Target, a Crp/Fnr family transcriptional regulator from Emticicia (possibly one domain of it): MLPEYENYLQFILKLSPLSQESINALVPFLHQRTFSRKDFLVLQGNVSDELHFIISGSVREYFEDANANEINTWFGFENAIAISTHSFFSQKPSLTHIQALEDTRTIVLKYDDIQQLYGRFHEIERLGRIITEQYLVQIEEMKIILQTLTARQRYQYLLQHKPEFVQRIPLKYLASFLGIKLETLSRVRGQKD
Starting binder, a nanobody: QVQLVESGGGLVQAGGSLRLSCAASGFTFNILTMAWYRQAPGKEREWVAAIYVASGITRYADSVKGRFTISRDNAKNTVYLQMNSLKPEDTAVYYCNVLVLPFFFNPFDYWGQGTQVTVSA

The two are predicted to dock like this:
């Protein structure tokens, strides 16, 4: 078994228990992909049937607003699952792009393969449900953060909980993700702790 | 700020029991999984037991099945490891581990400082 698949399996076992039977059924469907910086994992307007576990590297998810401004909605690093949620689950054209921010390697699962596994293995379907429930919770928390915290509080929240966002993501992208102007974030970041 | 406070380690004779605890505080996201790992001198850190918070399901390494029990106090975010029928081979530093998922699939692990368990023959 490839070391990357072993790391993937060890990680998903942290999320939900899987029997050896379930693991053995999953492994044949795993594929590896590589992306250079600025390559797209998902293009807006295309149907996405791929789920990407990030082995190494980083990605951003974004869309363009009416004025062609890029609005970042999510960032993913190692051990994150990159997925165009709307497109993947509805099989309609993606509302967003997912783009590599650096050289990125992923383990890929296809939508149809995951649906087949869900139909056969309760443990794999439970894993999918747990992941989806955690995604929903985090979206709600981010929505509240954007609606209730000051610029300084939003930035401090990132420093406390996701320091790699501050370290690895250009300030411009981070500002759009937090829903504040770049100038505001630059001023807050320039203040000492 | 996030803190993991471990306690309950010590010296015990073979066949004896110890109960480890790890109090988790300062988390602003839901905890997904709480686990115990151990590292014996000269060996790699190894997984011992886990509890999956949402389901309540527990899992154990084969070497400890039937002897160790992991449990959780939901109200206090505290995880316990009840270790019975201890063997000299269980001698190790035991580490608490907590997995959170604070921004959609950007998981993060927290580790305690470890507590020493020594089992004498």
């Amino acid at each position: 078994m490839l070391p990357e698949y072993e790391n993937y399996l060890q990680f998903i076992l942290k999320l939900s228990p899987l029997s050896q039977e379930s693991i053995n059924a999953l492994v044949p469907f795993l594929h590896q992909r590589t992306f250079s910086r600025k390559d797209f994992l998902v293009l807006q307007g295309n149907v996405s049937d791929e789920l990407h576990f990030i082995i190494s590297g980083s990605v951003r998810e974004y869309f363009e607003d009416a004025n062609a401004n890029e609005i970042n909605t999510w960032f993913g690093f190692e051990n994150a699952i990159a997925i165009s949620t709307h497109s993947f689950f509805s099989q309609k054209p993606s509302l967003t792009h997912i783009q590599a921010l650096e050289d990125t390697r992923t383990i890929v699962l296809k939508y149809d393969d995951i649906q087949q596994l869900y139909g056969r293995f309760h443990e794999i379907e439970r894993l999918g449900r747990i992941i989806t429930e955690q995604y929903l919770v985090q979206i709600e928390e981010m929505k509240i953060i954007l609606q209730t915290l000051t610029a300084r509080q939003r930035y401090q929240y990132l420093l406390q909980h996701k320091p790699e966002f501050v370290q690895r993501i250009p300030l411009k992208y981070l500002a759009s993700f937090l829903g504040i102007k770049l100038e505001t974030l630059s001023r807050v970041r320039g203040q000492k702790d | 700020q996030v803190q993991l406070v471990e306690s309950g380690g010590g010296l015990v004779q073979a066949g004896g029991s110890l109960r480890l605890s790890c109090a988790a505080s300062g988390f602003t996201f839901n905890i997904l999984t709480m686990a115990w790992y151990r590292q014996a001198p000269g060996k790699e850190r190894e997984w011992v037991a886990a509890i999956y918070v949402a389901s309540g399901i527990t899992r154990y390494a084969d070497s400890v099945k039937g002897r160790f029990t992991i449990s959780r106090d939901n109200a206090k975010n505290t995880v316990y490891l009840q270790m019975n029928s201890l063997k000299p081979e269980d001698t190790a530093v035991y580490y608490c581990n907590v997995l959170v998922l604070p921004f959609f699939f950007n998981p993060f692990d927290y580790w305690g400082q470890g507590t020493q368990v020594t089992v004498s023959a």

Both chains are numbered sequentially from the first residue shown, so the nanobody numbers follow no antibody scheme.

Crp/Fnr proteins are bacterial regulators that bind DNA to control transcription. The site combined helices, strands and loops. Much of it was greasy or aromatic: Phe11, Leu15, Trp74, Ile81, Tyr135, Met142, Tyr157, Leu158 and Phe165. Lys14 and Lys162 added positive charge, and Gln138 and exposed strand backbone offered hydrogen bonds.

The starting nanobody met this surface mostly with CDR3, supported by CDR1 and CDR2. In CDR2, Tyr52 lay over target residues Lys14 to Pro17, and in CDR3, Asp109 formed a salt bridge with target Lys14.

No laboratory measurement stands behind these notes: a structure prediction model supplied the poses, and its own scoring of the interface decided every effect. Each round altered the incumbent, the best design so far, and the starting nanobody was the first incumbent.

## Round 1: Leu101Phe and Pro107Ile

Both swaps fell in CDR3. Together they were predicted to be deleterious, and the incumbent stayed. Leu101 had used its backbone to hydrogen-bond target Gln138, while Pro107 had packed against target Phe11 and Asn79. Neither new side chain was placed with confidence, so the contacts do not explain the loss, and the pair cannot be split into separate effects.

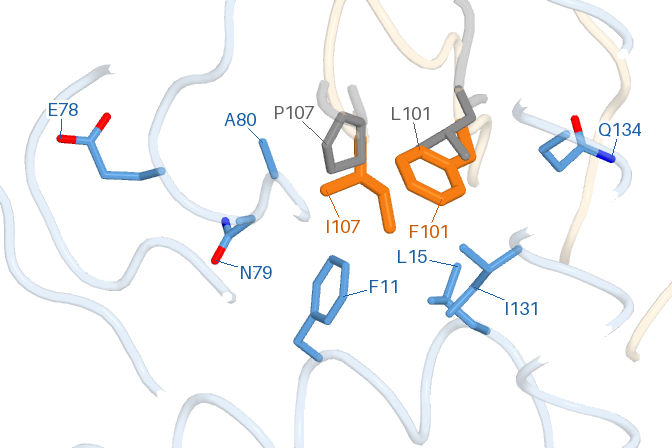
Close-up of Leu101Phe and Pro107Ile, with the old side chains gray, the new ones orange and target residues, including Phe11, Asn79 and Gln134, blue. In every panel, a dashed line is a polar contact in that particular model; the text counts only contacts that most of the models share.

## Round 2: Phe103Asp

This CDR3 swap gave a predicted loss in affinity, so it was not kept. Phe103 had sat among target Met142, Tyr157, Leu158 and Lys162, with its backbone hydrogen-bonded to Gln138. The model offered no reliable position for the aspartate. A likely reason for the loss is that a small, charged side chain could not replace the ring's greasy contacts, even with a lysine nearby.

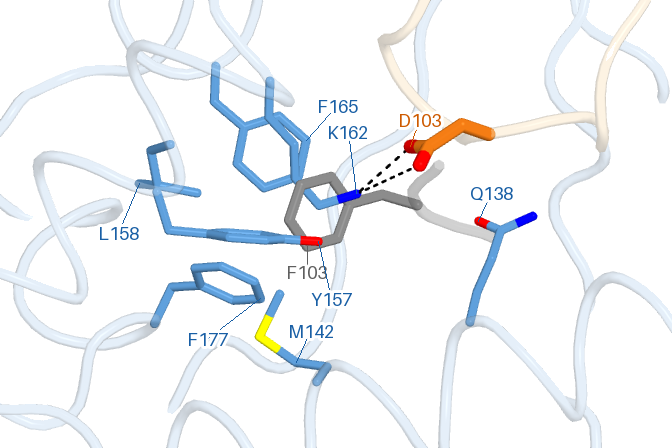
Close-up of Phe103Asp with target residues including Gln138, Met142, Tyr157, Leu158 and Lys162.

## Round 3: Leu99Asn and Leu101Ala

Predicted affinity was lower with these two CDR3 swaps, and the incumbent held. Leu99 had packed on target Lys14, and Leu101 had contributed its backbone hydrogen bond to Gln138. The replacements had no trustworthy pose. Both swaps removed greasy surface, which may have contributed, but the round does not show which one mattered.

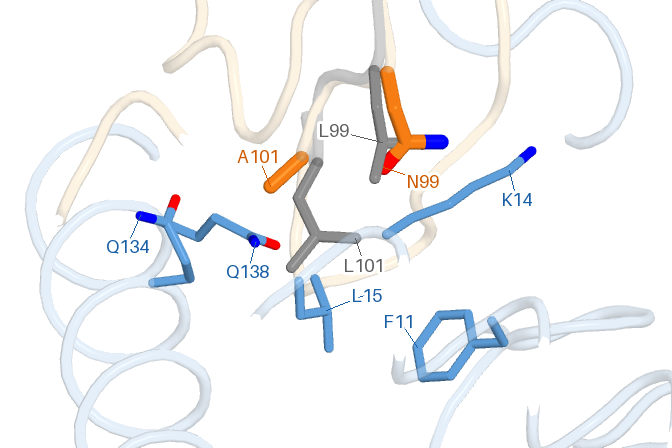
Close-up of Leu99Asn and Leu101Ala with target residues Phe11, Lys14, Leu15, Gln134 and Gln138.

## Round 4: Asn106Leu

Swapping this CDR3 asparagine for leucine was predicted to diminish binding, and the change was dropped. The Asn106 side chain had hydrogen-bonded to the backbone of target Phe75 and Phe77, while its own backbone bonded to Lys162. Leucine is about as large but cannot form side-chain hydrogen bonds, which probably accounts for the loss. Its modelled position was too uncertain to confirm this.

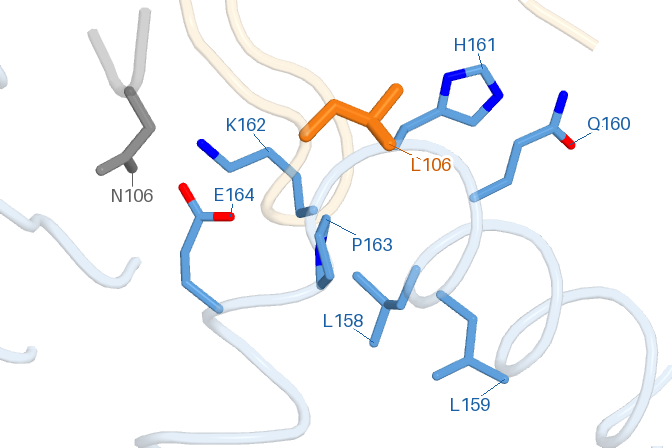
Close-up of Asn106Leu, laid onto the earlier design's pose, with target residues including Leu158, His161 and Lys162.

## Round 5: Pro107Lys

This single CDR3 swap was predicted to be deleterious, leaving the incumbent unchanged. Pro107 had rested against target Phe11 and Asn79. Where the lysine would go was not resolved. The loss may reflect the cost of putting a charged side chain beside the greasy Phe11.

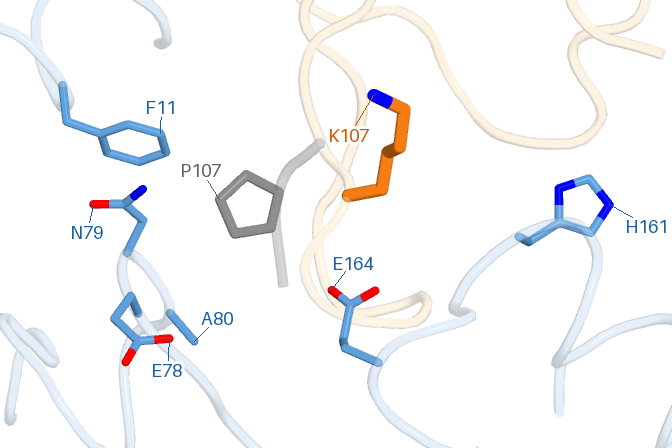
Close-up of Pro107Lys, laid onto the earlier design's pose, with target residues including Phe11, Asn79 and Ala80.

## Round 6: Gly26Gln

In CDR1, this swap was predicted to be neutral, and the incumbent was retained. Position 26 had no lasting contact with the target before or after. Small shifts appeared elsewhere: Phe104 and Asn106 gained packing on target Phe165, while Phe103 lost Met142. With no direct role at the interface, position 26 probably had little to gain or lose.

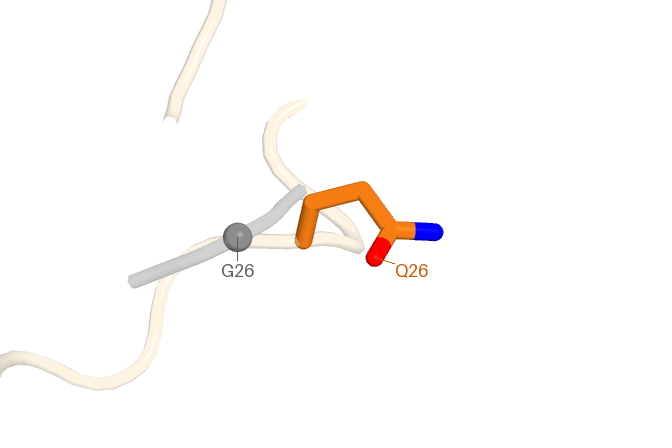
Close-up of Gly26Gln, where no target residue is close enough to be drawn.

## Round 7: Phe103Ile

Round 7 returned to Phe103 in the same incumbent and brought a predicted loss, so phenylalanine stayed. The ring's neighbors were still target Met142, Tyr157, Leu158 and Lys162. Isoleucine is greasy too, though smaller and not aromatic, which suggests that greasiness alone was not enough here. Its pose was not dependable enough to show which contacts went missing.

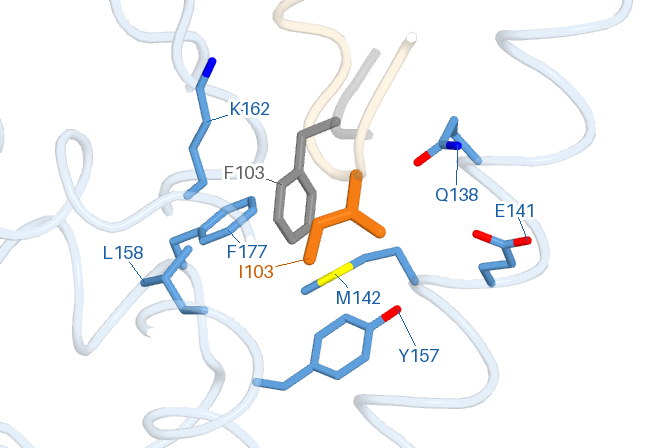
Close-up of Phe103Ile with target residues including Gln138, Met142, Tyr157, Leu158 and Lys162.

## Round 8: Phe104Tyr

The neighboring CDR3 residue was swapped next, and predicted affinity was again lower; the swap was not carried forward. Phe104 had packed on target Trp74 and Tyr135, with its backbone hydrogen-bonded to Trp74 and Gln138. Tyrosine keeps the ring and adds only a hydroxyl, so the extra polar group may have fitted poorly in these surroundings. The uncertain pose leaves that open.

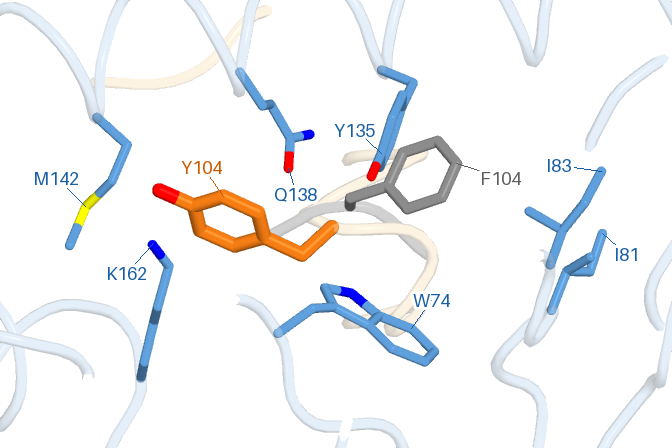
Close-up of Phe104Tyr with target residues including Trp74, Tyr135, Gln138 and Lys162.

## Round 9: Phe105Val and Pro107Ala

Made together in CDR3, these swaps were predicted to weaken binding, and neither was kept. Phe105 had packed on target Ala80, Ile81, Ile131 and Tyr135 and shared a backbone-to-backbone hydrogen bond with Ala80; Pro107 had touched Phe11 and Asn79. Both replacements were smaller, so lost packing is a plausible cause. The model settled neither one, and their effects remain tangled.

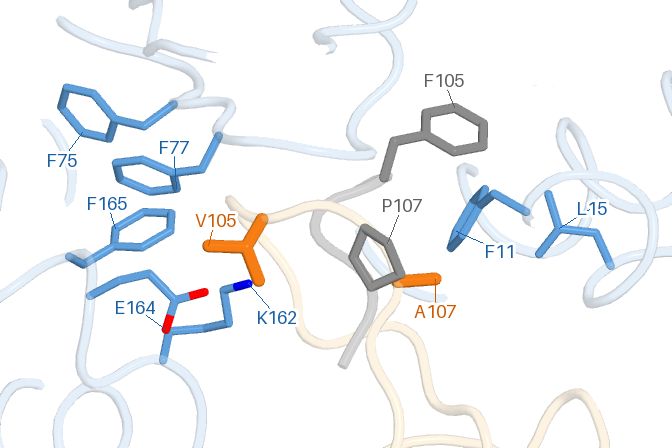
Close-up of Phe105Val and Pro107Ala, laid onto the earlier design's pose, with target residues including Phe11, Leu15, Phe75 and Phe77.

## Round 10: Leu99Phe

This CDR3 swap was predicted to boost binding, and Leu99Phe entered the new incumbent. Leu99 had packed only on target Lys14, whereas Phe99 reached Phe11, Lys14 and Leu15. The larger aromatic side chain probably covered more of this greasy patch. Elsewhere, Leu101 gained packing on Phe11, and Phe103 picked up His161 and a backbone hydrogen bond to Trp74 while losing Met142.

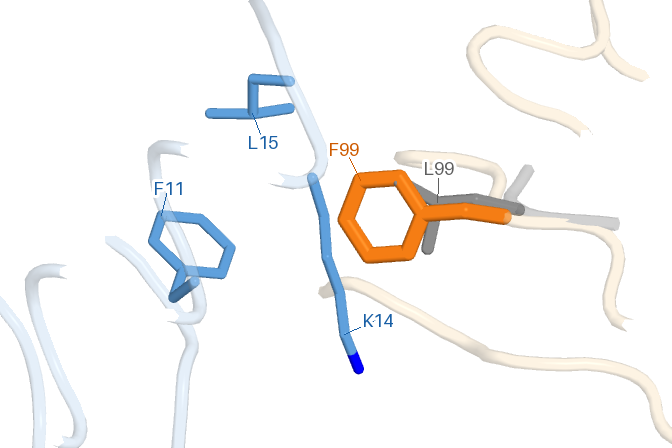
Close-up of Leu99Phe with target residues Phe11, Lys14 and Leu15.

## Round 11: Asn106Asp and Pro107Asp

With Leu99Phe in place, this pair of CDR3 swaps produced a large predicted loss, and the incumbent stood. The Asn106 side chain had been hydrogen-bonded to the backbone of target Phe75 and Phe77 and had packed on Lys162 and Phe165. Pro107 had packed on Phe11, Asn79 and Ala80. Two adjacent negative charges were probably a poor match for these largely greasy surroundings. No firm pose emerged, and the blame cannot be divided.

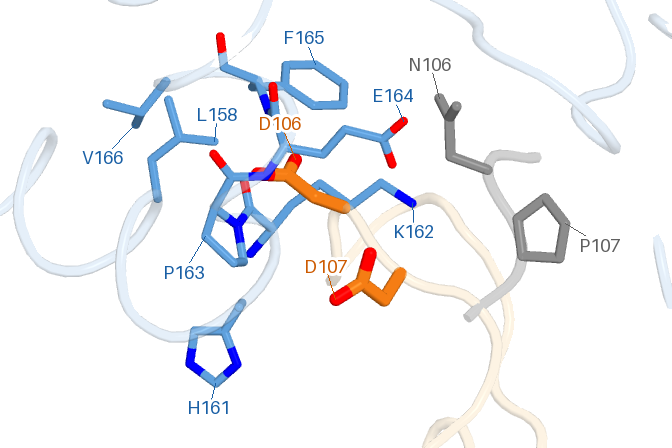
Close-up of Asn106Asp and Pro107Asp, laid onto the earlier design's pose, with target residues including His161, Lys162 and Phe165.

## Round 12: Phe29Ala and Tyr52Leu

One swap in CDR1 and one in CDR2 together made predicted affinity far lower, so both were discarded. Phe29 had packed on target His161. Tyr52 had packed on Leu15, Ser16 and Pro17, and its side chain had hydrogen-bonded to the backbone of Leu13. Both swaps removed an aromatic ring, and leucine cannot make tyrosine's hydrogen bond. The poses were unreliable, and the two losses were not separated.

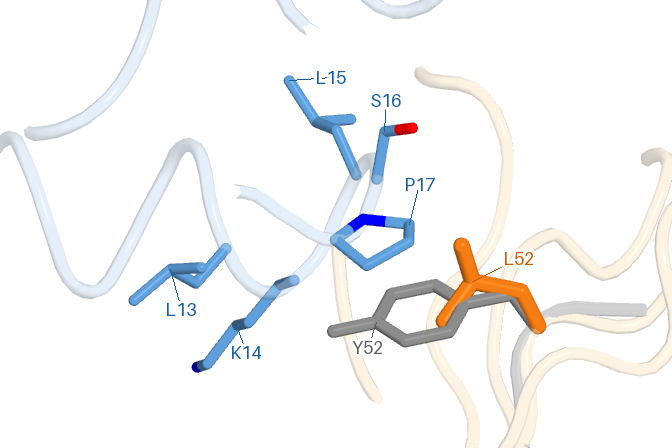
Close-up of Tyr52Leu, laid onto the earlier design's pose, with target residues Leu13, Lys14, Leu15, Ser16 and Pro17.

## Round 13: Phe29Arg

Here the CDR1 position was tested alone, and the swap was predicted to be deleterious. The incumbent kept Phe29, which had packed on target His161. Arginine is long enough to reach across a surface, but it is charged and lacks an aromatic ring, which may have made it a poor substitute. The model did not place it confidently.

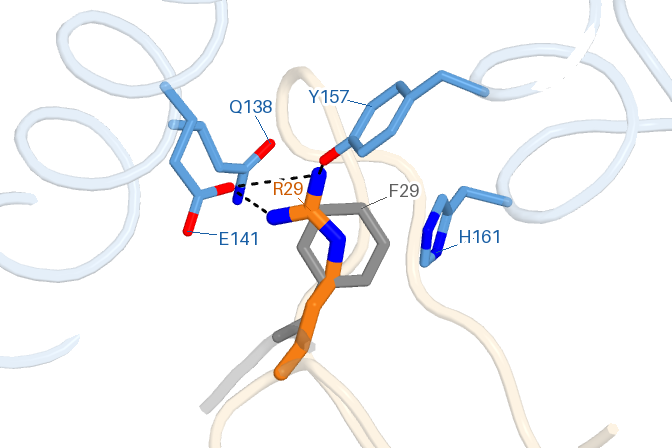
Close-up of Phe29Arg with target residues Gln138, Glu141, Tyr157 and His161.

## Round 14: Ser55Thr and Pro102Asp

This round joined a CDR2 swap to a CDR3 swap, and the pair brought a predicted gain. Both were carried forward. Thr55 came only marginally near target Ile130, where Ser55 had made no steady contact. Pro102 had grazed Gln138, while Asp102 packed on Lys162 and formed a salt bridge with it. That pairing of opposite charges is the likelier source of the gain, but the swaps were never separated. The gain also came despite Phe103 losing its backbone hydrogen bonds to Trp74 and Gln138.

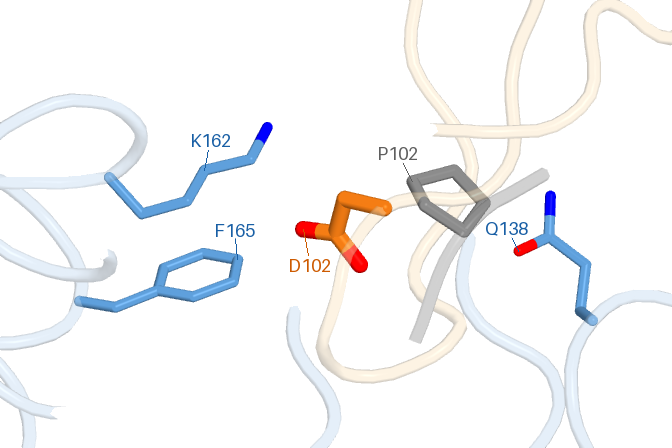
Close-up of Pro102Asp with target residues Gln138, Lys162 and Phe165.

## Round 15: Phe103Tyr

Tyrosine at this CDR3 position was predicted to be neutral, so the incumbent kept phenylalanine. Phe103 had packed on target Met142, Tyr157, Leu158 and Phe177. Tyr103 kept Met142 and Tyr157, lost the other two, and regained a backbone hydrogen bond to Gln138. Keeping an aromatic ring probably preserved most of what mattered.

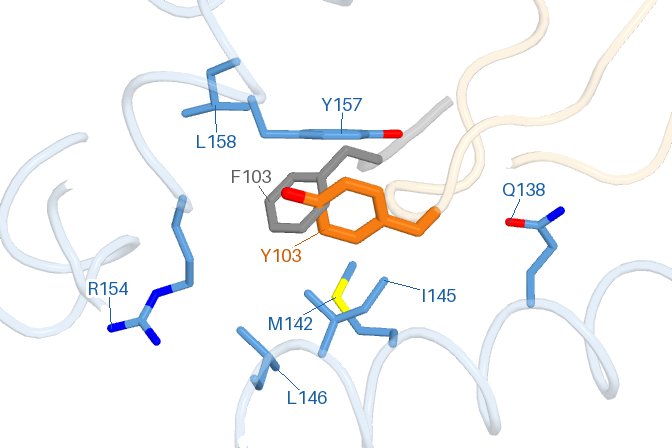
Close-up of Phe103Tyr with target residues including Gln138, Met142, Tyr157 and Leu158.

## Round 16: Asn106Gln

Predicted affinity was higher after this CDR3 swap, and Asn106Gln joined the incumbent. The asparagine side chain had hydrogen-bonded to the backbone of target Phe75 and Phe77 and packed on Phe165. Glutamine bonded to the backbone of Phe77 and Glu78 and packed on Phe77 as well as Phe165. It keeps the same amide on a longer arm, which probably allowed both kinds of contact. Phe103 also regained its backbone bond to Gln138.

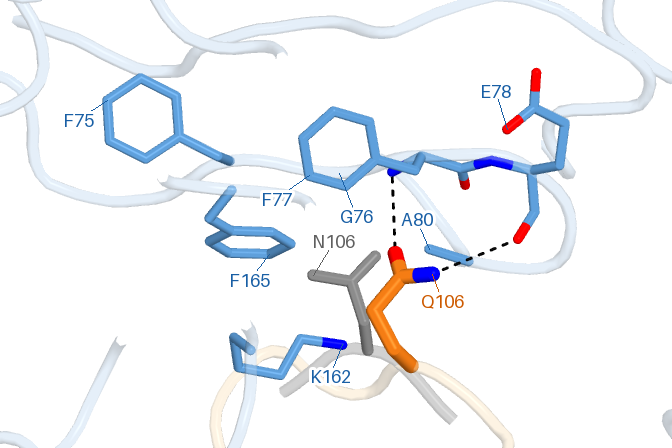
Close-up of Asn106Gln with target residues including Phe75, Phe77, Glu78 and Phe165.

## Round 17: Pro107Phe

This CDR3 swap was predicted to be beneficial and was kept. Pro107 had packed on target Phe11 and Asn79; Phe107 packed on Phe11, Leu15, Ile81 and Tyr135. A large aromatic side chain probably suited this greasy pocket better. In CDR1, Asn30 gained a hydrogen bond to Gln138, while Thr28 and Phe29 lost their packing on His161.

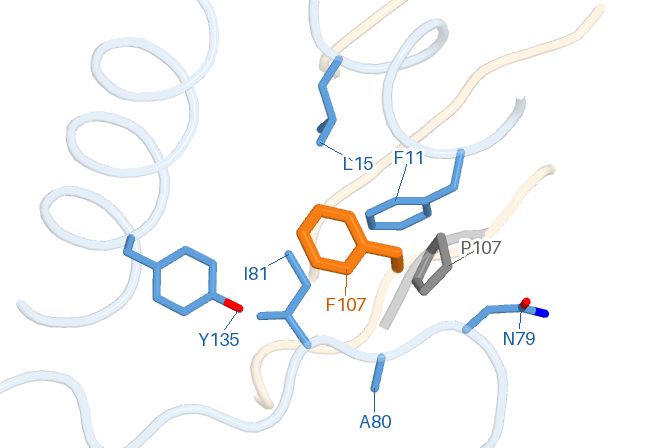
Close-up of Pro107Phe with target residues including Phe11, Leu15, Ile81 and Tyr135.

## The final design

The last incumbent was the best design overall, with a large predicted gain over the starting nanobody. It carried Ser55Thr, Leu99Phe, Pro102Asp, Asn106Gln and Pro107Phe.

Final binder: QVQLVESGGGLVQAGGSLRLSCAASGFTFNILTMAWYRQAPGKEREWVAAIYVATGITRYADSVKGRFTISRDNAKNTVYLQMNSLKPEDTAVYYCNVFVLDFFFQFFDYWGQGTQVTVSA

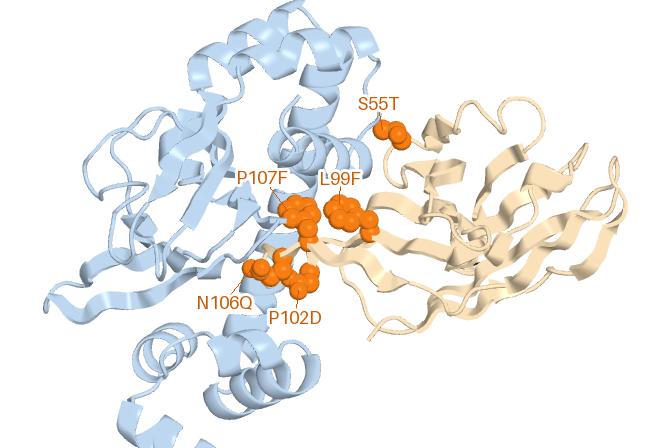
The whole final complex, with the target pale blue, the binder pale orange and the side chains that differ from the start shown as orange spheres.

## What this target wants from a binder

The predictions favored a CDR3 rich in aromatic side chains. Phenylalanine did well at binder positions 99 and 107, which shared target Phe11 and Leu15. Position 103 accepted phenylalanine or tyrosine, but not isoleucine or aspartate. Position 104 favored phenylalanine over tyrosine. Phe105 also looked worth keeping, though valine was tried there only alongside Pro107Ala.

Position 106 favored a neutral amide, with glutamine ahead of asparagine. Leucine was predicted to be worse, and aspartate did badly in company with Pro107Asp. At position 102, an aspartate facing target Lys162 looked promising, although it arrived together with Ser55Thr. Asp109, never varied, kept its salt bridge with target Lys14.

Outside CDR3, Tyr52 held a consistent place over target Leu13 to Pro17, but its only swap was paired with Phe29Ala. Phe29 was favored over arginine, yet it had no steady contact in the final model, so its role is less clear. Leu101 was changed only in pairs, which leaves its own importance open.

The main thing to avoid was charge in place of a greasy contact: aspartate at 103, lysine at 107 and arginine at 29 were each predicted to be deleterious on their own. Charge looked useful only where the target offered an opposite partner. Whether any of these designs truly binds remains unknown.